# A nanobody against a Caulobacteraceae DUF6950 family protein

The starting design was a 118-residue nanobody that met its target, a DUF6950 family protein from Caulobacteraceae, with all three CDR loops. Every structure here, and every gain, loss or tie, is a computational estimate rather than a measurement.

Target sequence: MLDRFLEEATARRFRDGEWDCQLFPAEWVLRVTGLDPAAEWRGRYSTALGRERILKRGGGPLAVMTKGAESVGLQRTSEPKRGDIGLIRVGGRHYGAVCLGGLWAVATSKGLAAVKPDEVERAWGGAAWLSS

Starting nanobody, numbered sequentially: QVQLVESGGGLVQPGGSLRLSCVDSRSFSGLYVANWYRQAPGKERELVAALLSFFQSEYADSVKGRFTISRDNAKNTVYLQMRDLKPEDTAVYYCNLRSLITRSSRPWGQGTQVTVSS

The predicted pose of the binder on its target:
Amino acid sequence: MLDRFLEEATARRFRDGEWDCQLFPAEWVLRVTGLDPAAEWRGRYSTALGRERILKRGGGPLAVMTKGAESVGLQRTSEPKRGDIGLIRVGGRHYGAVCLGGLWAVATSKGLAAVKPDEVERAWGGAAWLSS
Amino acid sequence: QVQLVESGGGLVQPGGSLRLSCVDSRSFSGLYVANWYRQAPGKERELVAALLSFFQSEYADSVKGRFTISRDNAKNTVYLQMRDLKPEDTAVYYCNLRSLITRSSRPWGQGTQVTVSS
């Protein structure tokens, strides 16, 4: 399931409010669980400024992503595995990301990329969503 | 069917430069890590450089500041620009391409010989 999701993601075009650095991991969770951790804000913006405004109103990217992850029953993990999601930092920027093992997949304006993060601020997974 | 082809090696004097090329017969599209390794006679193959994404690269300490890994997606080519070459850089250089989606790698190519001698 993840391999197919990632293959499809390599063809996606970055578009704020539809497919971007925050919605990418949310779409993976939606695909696996049928529950959208971004339901409250998906489609509510169409620019980078709009995305940042939504994140600020929610208390920042960590607070927004935590609320979304908890709303669909994901649990925090200190040992992220392939298929878990997280908030990472690279070059001073935050990204929502999907764990690939030692590297993380992120959606960027230049496409899907694999990165080695400077920091994994927080990660989430769940035995139930990984067991299938 | 899919092959990596290394080229650009040769004989060069200390302090010289070479640019190695690695061509994949198919596109580099998708999530991958491109690597350059080298192997000197009687030694283990060692990682020299890695291109993790279009903006992240890592280098062995012995080549930092002298070697640069890059790629040209239009030409399906990964490069290793080597500058200030030293006799210790003498080796067969191999490229490697590993998919982060399927977690498979291309087979090793024949490599390209770099010889640095006075």
């Amino acid at each position: 399931m993840l391999d197919r999701f990632l293959e499809e993601a390599t063809a996606r075009r970055f578009r704020d409010g539809e497919w971007d650095c925050q919605l990418f991991p949310a779409e993976w969770v939606l695909r696996v669980t049928g529950l959208d951790p971004a339901a409250e804000w998906r489609g509510r913006y169409s620019t980078a400024l709009g995305r940042e405004r939504i994140l600020k109103r929610g208390g920042g990217p960590l607070a927004v992503m935590t609320k979304g992850a908890e709303s669909v029953g994901l649990q925090r993990t200190s040992e992220p595995k392939r298929g878990d999601i997280g908030l990472i930092r690279v070059g001073g920027r935050h990204y929502g990301a999907v764990c690939l093992g030692g590297l993380w997949a992120v959606a960027t304006s230049k496409g899907l990329a694999a990165v080695k993060p400077d920091e994994v601020e927080r990660a989430w997974g769940g035995a139930a969503w990984l067991s299938s | 069917q899919v092959q990596l082809v290394e080229s650009g090696g040769g004989l060069v004097q200390p302090g010289g430069s070479l640019r190695l090329s690695c061509v994949d017969s198919r596109s580099f599209s998708g999530l991958y890590v491109a690597n350059w390794y080298r192997q000197a006679p009687g030694k283990e193959r060692e990682l020299v450089a890695a291109l993790l994404s279009f903006f992240q690269s890592e280098y062995a300490d012995s080549v930092k500041g002298r070697f640069t890994i890059s790629r040209d997606n239009a030409k399906n080519t990964v490069y290793l620009q080597m500058r200030d070459l030293k006799p210790e850089d003498t080796a067969v250089y191999y490229c490697n391409l590993r998919s982060l989606i399927t977690r498979s790698s291309r087979p090793w190519g024949q490599g390209t010989q770099v010889t640095v001698s006075s």

In CDR1, Leu31 lay on the target's Leu112–Ala114 strand. CDR2 residues 54–56 covered target Thr108, Lys110, Ala113, Val115 and Lys116, and its Glu58 formed a salt bridge with that Lys116. CDR3 spanned the target's N-terminal helix and its loop residues Arg82, Leu100 and Leu103.

Each trial was compared with the incumbent, the best design so far. Substitutions always refer to the binder.

## CDR1 and CDR2 along the target strand

Trial 1 made Ser53→Met/Phe55→Leu, where the serine had grazed target Ala113–Val115 and the phenylalanine had packed on Val115. The variant was far inferior by the score. It had no reliable pose, though methionine may have been too long to fit beside the strand.

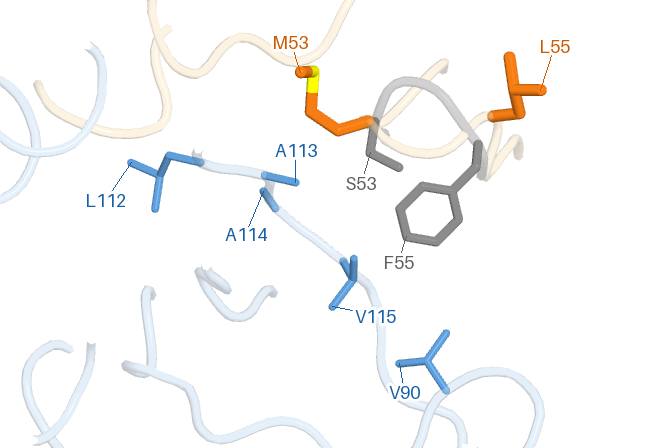
Ser53→Met/Phe55→Leu by target Ala113–Val115, with old side chains gray, new ones orange and target residues blue. Each close-up shows one of several predicted models, with close polar atoms joined by dashes; some don't hold up in repeat predictions, and the text doesn't count them.

In trial 2, Gly30→Leu/Leu31→Gly replaced a glycine skimming target Thr10 and the leucine on the strand. Predicted binding weakened sharply. No dependable pose emerged, plausibly because glycine left the strand's nonpolar surface uncovered.

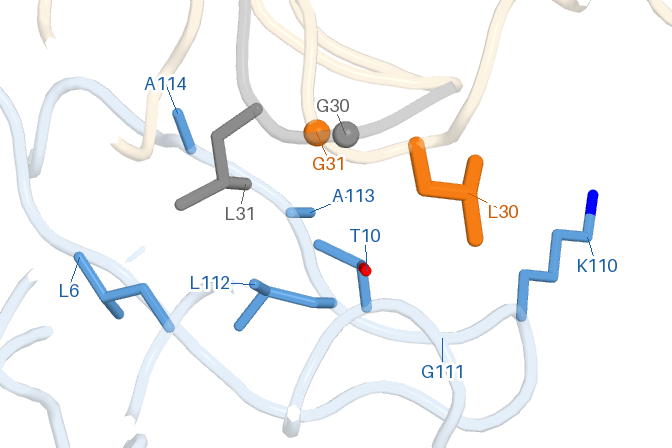
Gly30→Leu/Leu31→Gly near target Thr10 and Leu112–Ala114.

Trial 3, Gly30→Lys/Phe54→Leu, changed the same glycine and a ring resting on target Thr108, Lys110 and Ala113. The score was essentially unchanged. Lys30 packed on target Thr10 while Leu54 lost steady contact, so gain and loss may have cancelled.

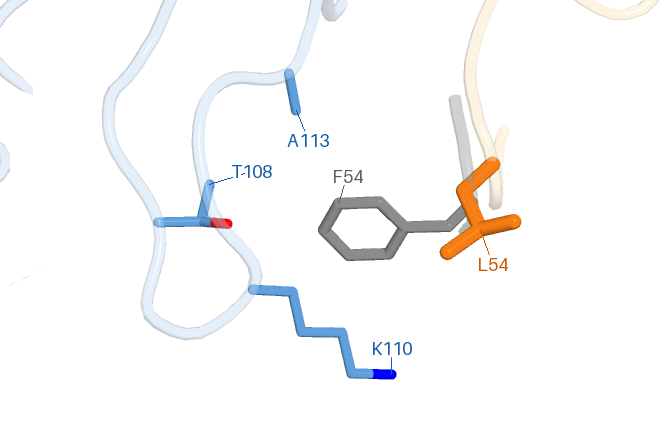
Phe54→Leu beside target Thr108, Lys110 and Ala113.

Gly30→Pro/Ser53→Asn/Phe55→Trp, in trial 4, altered the light contacts with target Thr10 and the strand, plus the ring on target Val115. It scored level with the incumbent. On the target, Pro30 met Thr10, Asn53 hydrogen-bonded to the Ala114 backbone and Trp55 kept Val115. Binder Phe54 left target Thr108 and Ala113, perhaps offsetting those additions.

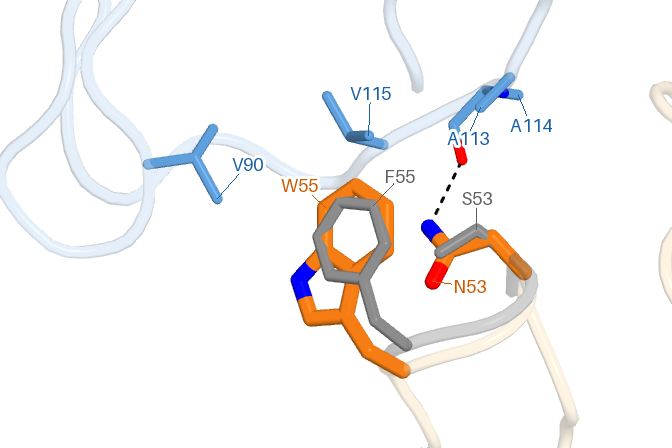
Ser53→Asn/Phe55→Trp against target Ala113–Val115.

## CDR3 at the helix and Arg82, with CDR1

Trial 5 tested Gly30→Thr/Arg103→Gln. The glycine had brushed target Thr10, and the arginine had packed on the like-charged target Arg82. Predicted binding held steady. Gln103 kept that packing, Thr30 grazed target Leu112, and binder Ser53 gained a hydrogen bond to the strand. The repulsion had apparently cost little.

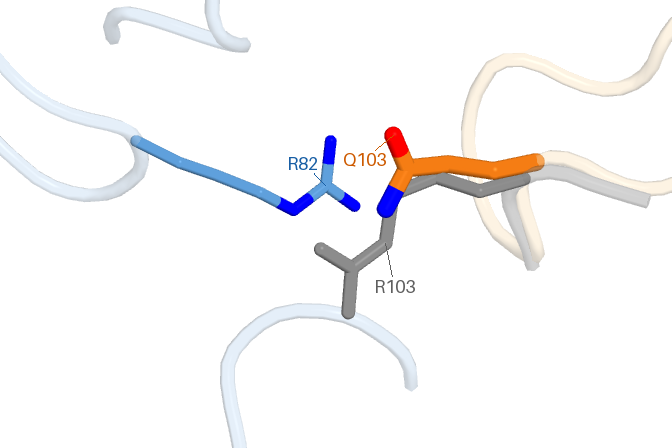
Arg103→Gln next to target Arg82.

Trial 6 combined Gly30→Thr/Leu100→Val/Ile101→Leu. Gly30 had been near target Thr10, while both CDR3 residues had made backbone hydrogen bonds to target Arg82. Binder Leu100 had also covered target Leu100 and Leu103, and Ile101 the helix's Asp3, Leu6 and Glu7. The combination was inferior by the score. Thr30 bonded to the target's Leu112 backbone, but Val100 lost Arg82 and Leu103 while reaching Ala114, and Leu101 lost Asp3. Binder Phe54 also shed contacts. Since Thr30 had been tolerated before, the reshaped CDR3 was the likelier cause.

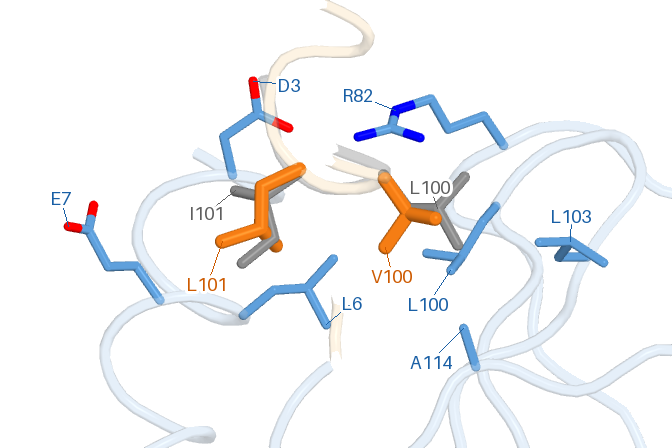
Leu100→Val/Ile101→Leu among target Leu6, Glu7, Arg82, Leu100 and Leu103.

## The Thr108 loop, the strand and Glu7

In trial 7, Phe54→His/Phe55→Leu/Thr102→Arg replaced the rings on the target's Thr108 loop and Val115, and a threonine barely reaching target Asp3 and Glu7. The set was predicted to strengthen binding and became the incumbent. His54 hydrogen-bonded to target Thr108, Leu55 packed on target Ala113 and Val115, and Arg102 formed a salt bridge with target Glu7. Binder Ser53 also settled onto the strand, bonding to its Ala114 backbone. Better polar pairing probably helped, although no substitution was isolated.

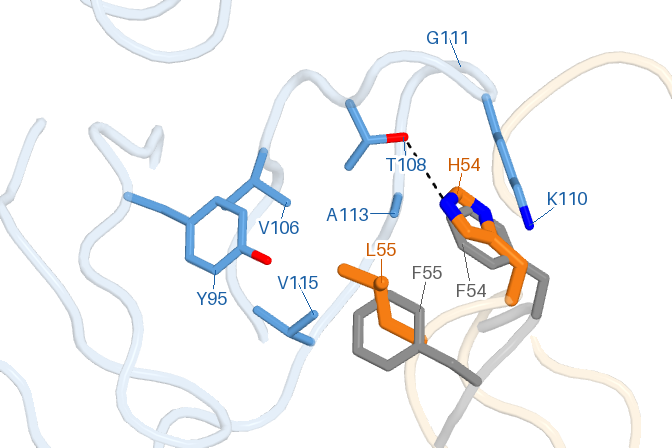
Phe54→His/Phe55→Leu by target Thr108, Lys110, Ala113 and Val115.

Trial 8 introduced Gly30→Glu/Leu31→Arg/Ile101→Leu, at residues that had respectively touched target Thr10, the strand, and the helix with Arg82. The score placed it far below the incumbent. No pose was trustworthy, but a charge at 31 would presumably suit the nonpolar strand poorly.

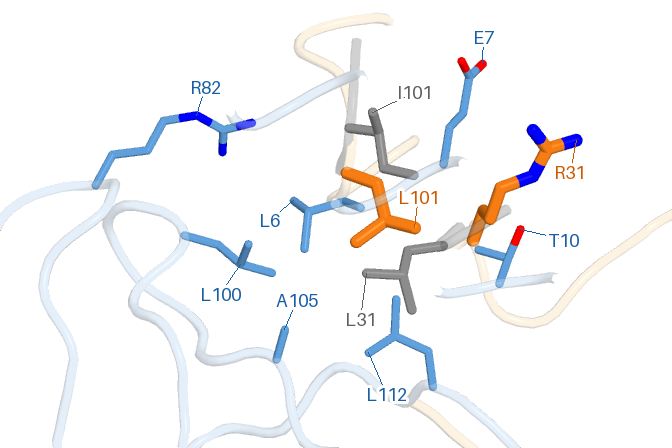
Leu31→Arg/Ile101→Leu near target Leu6, Glu7, Thr10 and Leu112.

His54→Phe/Ser57→Ala/Arg102→Thr made up trial 9. The histidine had bonded to target Thr108 and the arginine to target Glu7, while the serine had no lasting contact. A large weakening of binding was predicted. Phe54 packed on target Lys110, Gly111 and Ala113, Thr102 only brushed the helix, and Ala57 stayed clear. Losing both polar links was the likely reason.

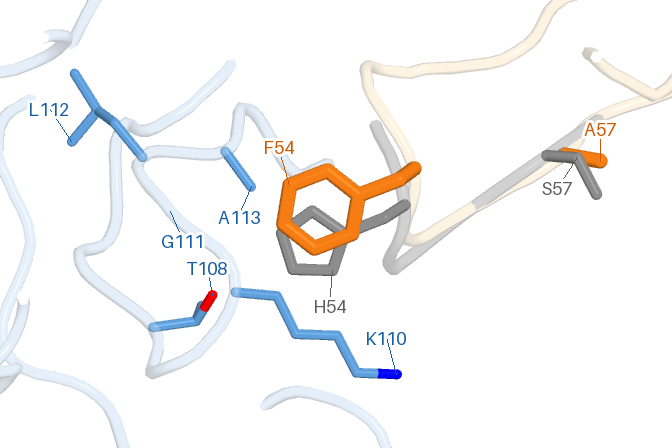
His54→Phe/Ser57→Ala near target Thr108 and Lys110–Ala113.

Trial 10, Ile101→Thr/Arg102→Gly, changed the isoleucine on the target helix and Arg82, and the arginine paired with target Glu7. The score was about even. Thr101 lost Arg82 but hydrogen-bonded to Glu7, and Gly102 grazed target Asp3. Binder Arg103 left target Arg82 and took over the salt bridge, which probably compensated.

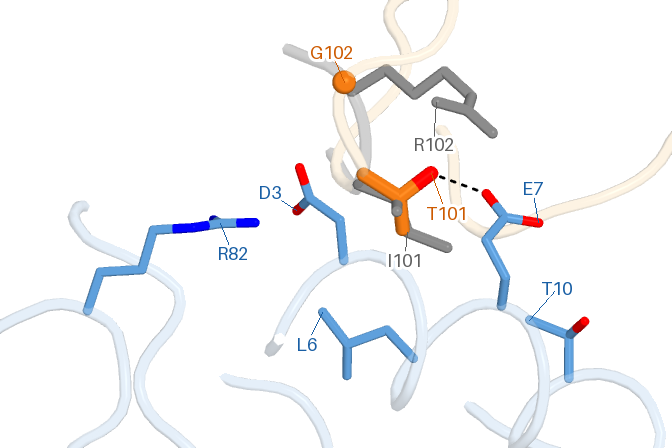
Ile101→Thr/Arg102→Gly by target Asp3, Leu6, Glu7 and Arg82.

Trial 11 applied Ala34→Gly/His54→Pro/Leu55→Phe to a noncontacting alanine, the partner of target Thr108, and the leucine on target Ala113 and Val115. This proved greatly inferior by the score. No convincing pose was found. Proline could not supply histidine's hydrogen bond and may have distorted CDR2.

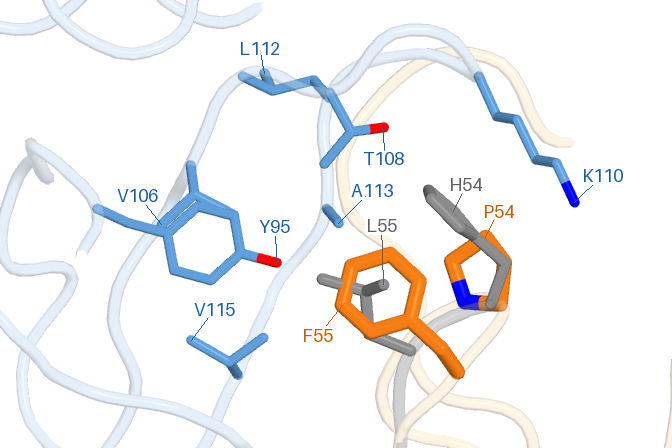
His54→Pro/Leu55→Phe, laid onto the incumbent's pose, near target Thr108, Ala113 and Val115.

## The periphery of CDR1 and CDR3

Neither residue changed in trial 12, Ala34→Leu/Ser99→Asp, had steadily touched the target. The pair was superior by the score and was carried forward as the incumbent. The new residues made no steady contact either, so contacts did not explain the gain. An effect on loop shape was possible.

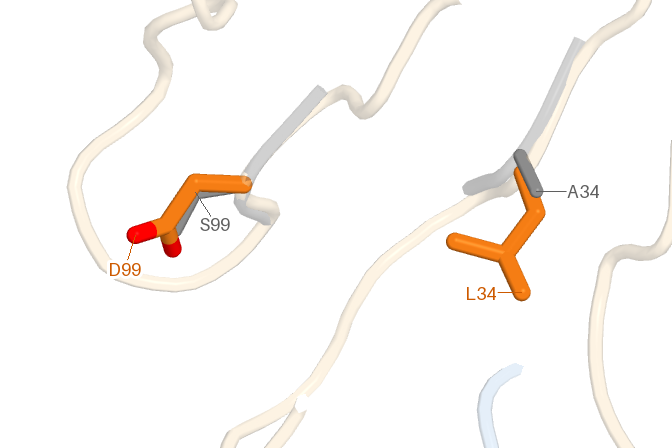
Ala34→Leu/Ser99→Asp, with no target residue close enough to draw.

Trial 13 made Phe28→Ile/Arg98→Glu, where the phenylalanine had been off the interface and the arginine had skimmed target Leu103. Predicted binding stayed much the same. Neither replacement held a contact, suggesting that even a charge reversal mattered little this far out.

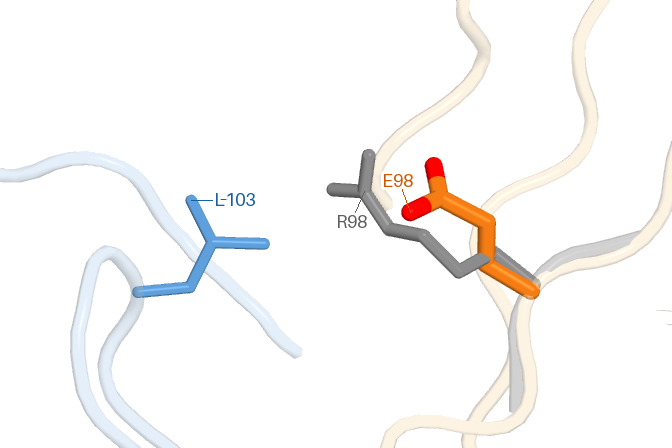
Arg98→Glu near target Leu103.

## The strand and its flanking loops

In trial 14, Leu31→Met/Leu55→Arg replaced two leucines lying along the target's Leu112–Val115 stretch. The change was predicted to weaken binding greatly. Met31 found nonpolar partners in target Leu100, Ala105, Leu112 and Ala114, but Arg55 lost its packing and sat near target Lys110. Binder Ser53 lost packing too, and His54 its hydrogen bond. Charge repulsion may have displaced CDR2.

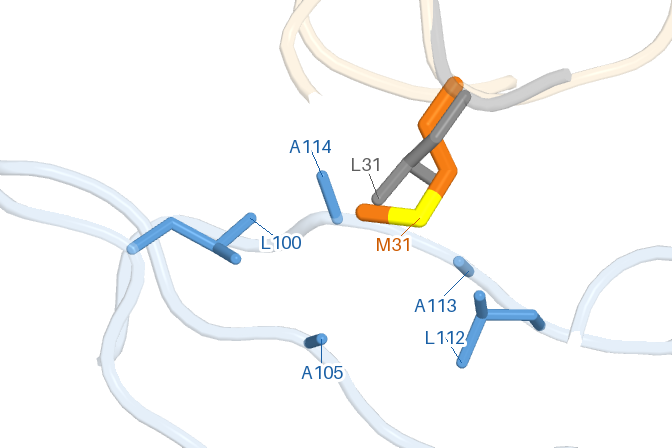
Leu31→Met among target Leu100, Ala105 and Leu112–Ala114.

Trial 15, His54→Phe/Arg103→Glu, altered the residues bonded to target Thr108 and packed on target Arg82. By the score it was inferior. Glu103 formed a salt bridge with Arg82, while Phe54 packed on the Thr108 loop without a hydrogen bond. As in trial 9, that missing bond may have been costly.

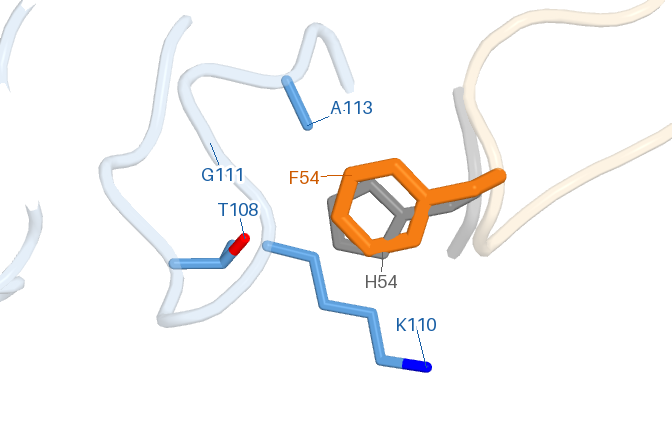
His54→Phe beside target Thr108, Lys110 and Ala113.

Trial 16 brought Gly30→Asp/Ser53→Arg/Arg102→Lys to the glycine near target Thr10, the serine bonded to target Ala114 and the arginine paired with target Glu7. Predicted binding fell steeply. There was no credible pose. Lysine preserved the charge at 102, so crowding by Arg53 was a plausible cause.

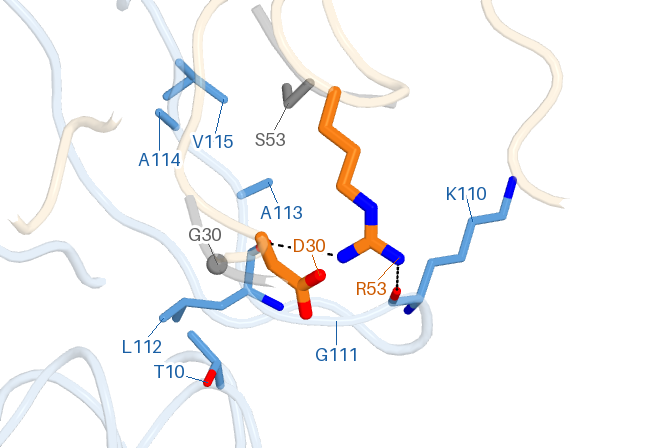
Gly30→Asp/Ser53→Arg near target Thr10 and Lys110–Val115.

Gly30→Asp/Leu55→Gln/Leu100→Pro followed in trial 17. These positions had respectively touched target Thr10, target Ala113 and Val115, and target Arg82, Leu100 and Leu103. The result was markedly inferior by the score. Asp30 and Gln55 held no contact, and Pro100 packed on target Leu103 and Ala114 without the Arg82 bond. Binder Arg103 gained a salt bridge with target Asp3, apparently too little to repay the lost packing and backbone bond.

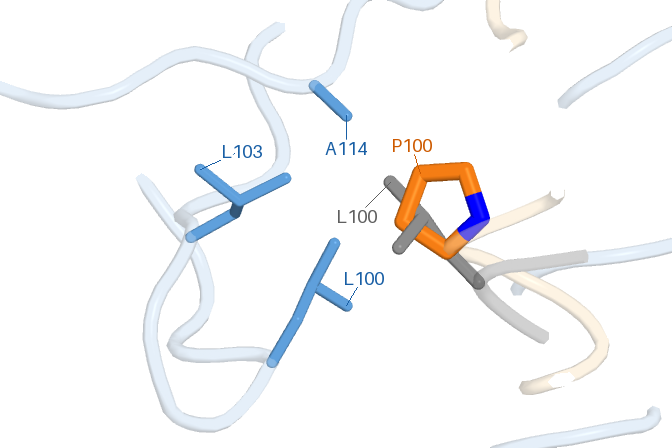
Leu100→Pro by target Leu100, Leu103 and Ala114.

Trial 18 made Gln56→Tyr/Arg103→Ala. The glutamine had packed on target Val115 and Lys116 and bonded to the latter's backbone, and the arginine had leaned on target Arg82. Much weaker binding was predicted. Tyr56 kept only the Lys116 packing, and Ala103 had no steady partner. Either loss could have been responsible.

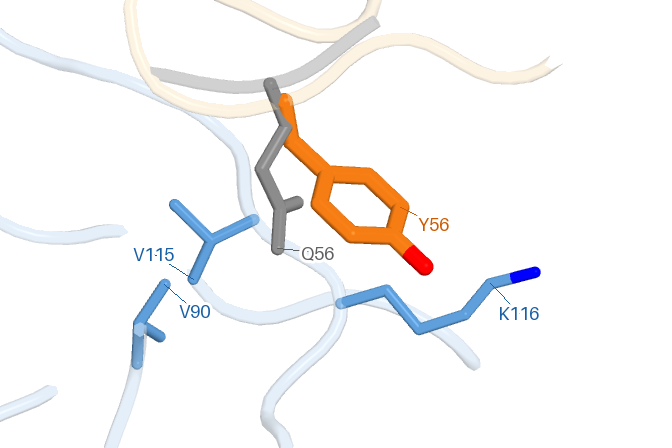
Gln56→Tyr beside target Val115 and Lys116.

## The overall interface

The best design came from trial 12 and carried Ala34→Leu/Phe54→His/Phe55→Leu/Ser99→Asp/Thr102→Arg. It was far superior to the start by the score, and its interface was predicted with moderate confidence.

Final sequence: QVQLVESGGGLVQPGGSLRLSCVDSRSFSGLYVLNWYRQAPGKERELVAALLSHLQSEYADSVKGRFTISRDNAKNTVYLQMRDLKPEDTAVYYCNLRDLIRRSSRPWGQGTQVTVSS

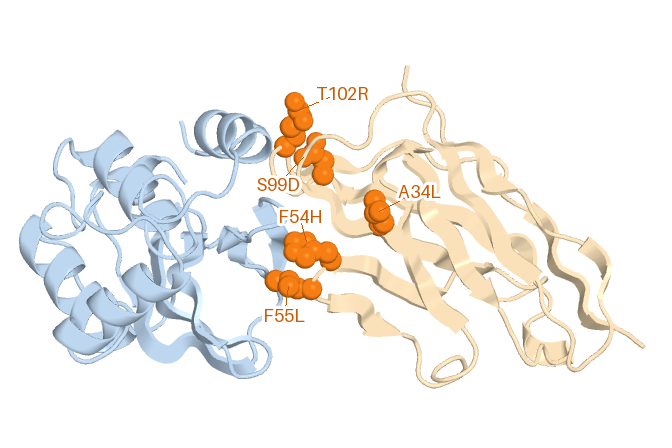
The final complex, with the target pale blue, the binder pale orange and side chains differing from the start as orange spheres.

## What the target wants from a binder

Because substitutions came in groups, these preferences are inferences. Along the target's Leu112–Lys116 stretch, the predictions favored nonpolar side chains at binder positions 31 and 55, with leucine at both in the best design. They also favored a compact polar residue at 53 and glutamine at 56 to hydrogen-bond to the target backbone. Histidine at 54 suited target Thr108, and Glu58 paired with target Lys116.

In CDR3, the predictions favored leucine at 100, covering target Leu100 and Leu103 with its backbone bonded to Arg82. They also favored isoleucine at 101 on the helix, or threonine in one context, and an arginine at 102 or 103 reaching target Glu7. Leu34 and Asp99 were favored together for reasons the contacts did not show.

The predictions argued against variants with glycine or arginine at 31, long side chains at 53, arginine or glutamine at 55, or proline at 54 or 100. A new salt bridge did not rescue the variants that gave up hydrogen bonds elsewhere.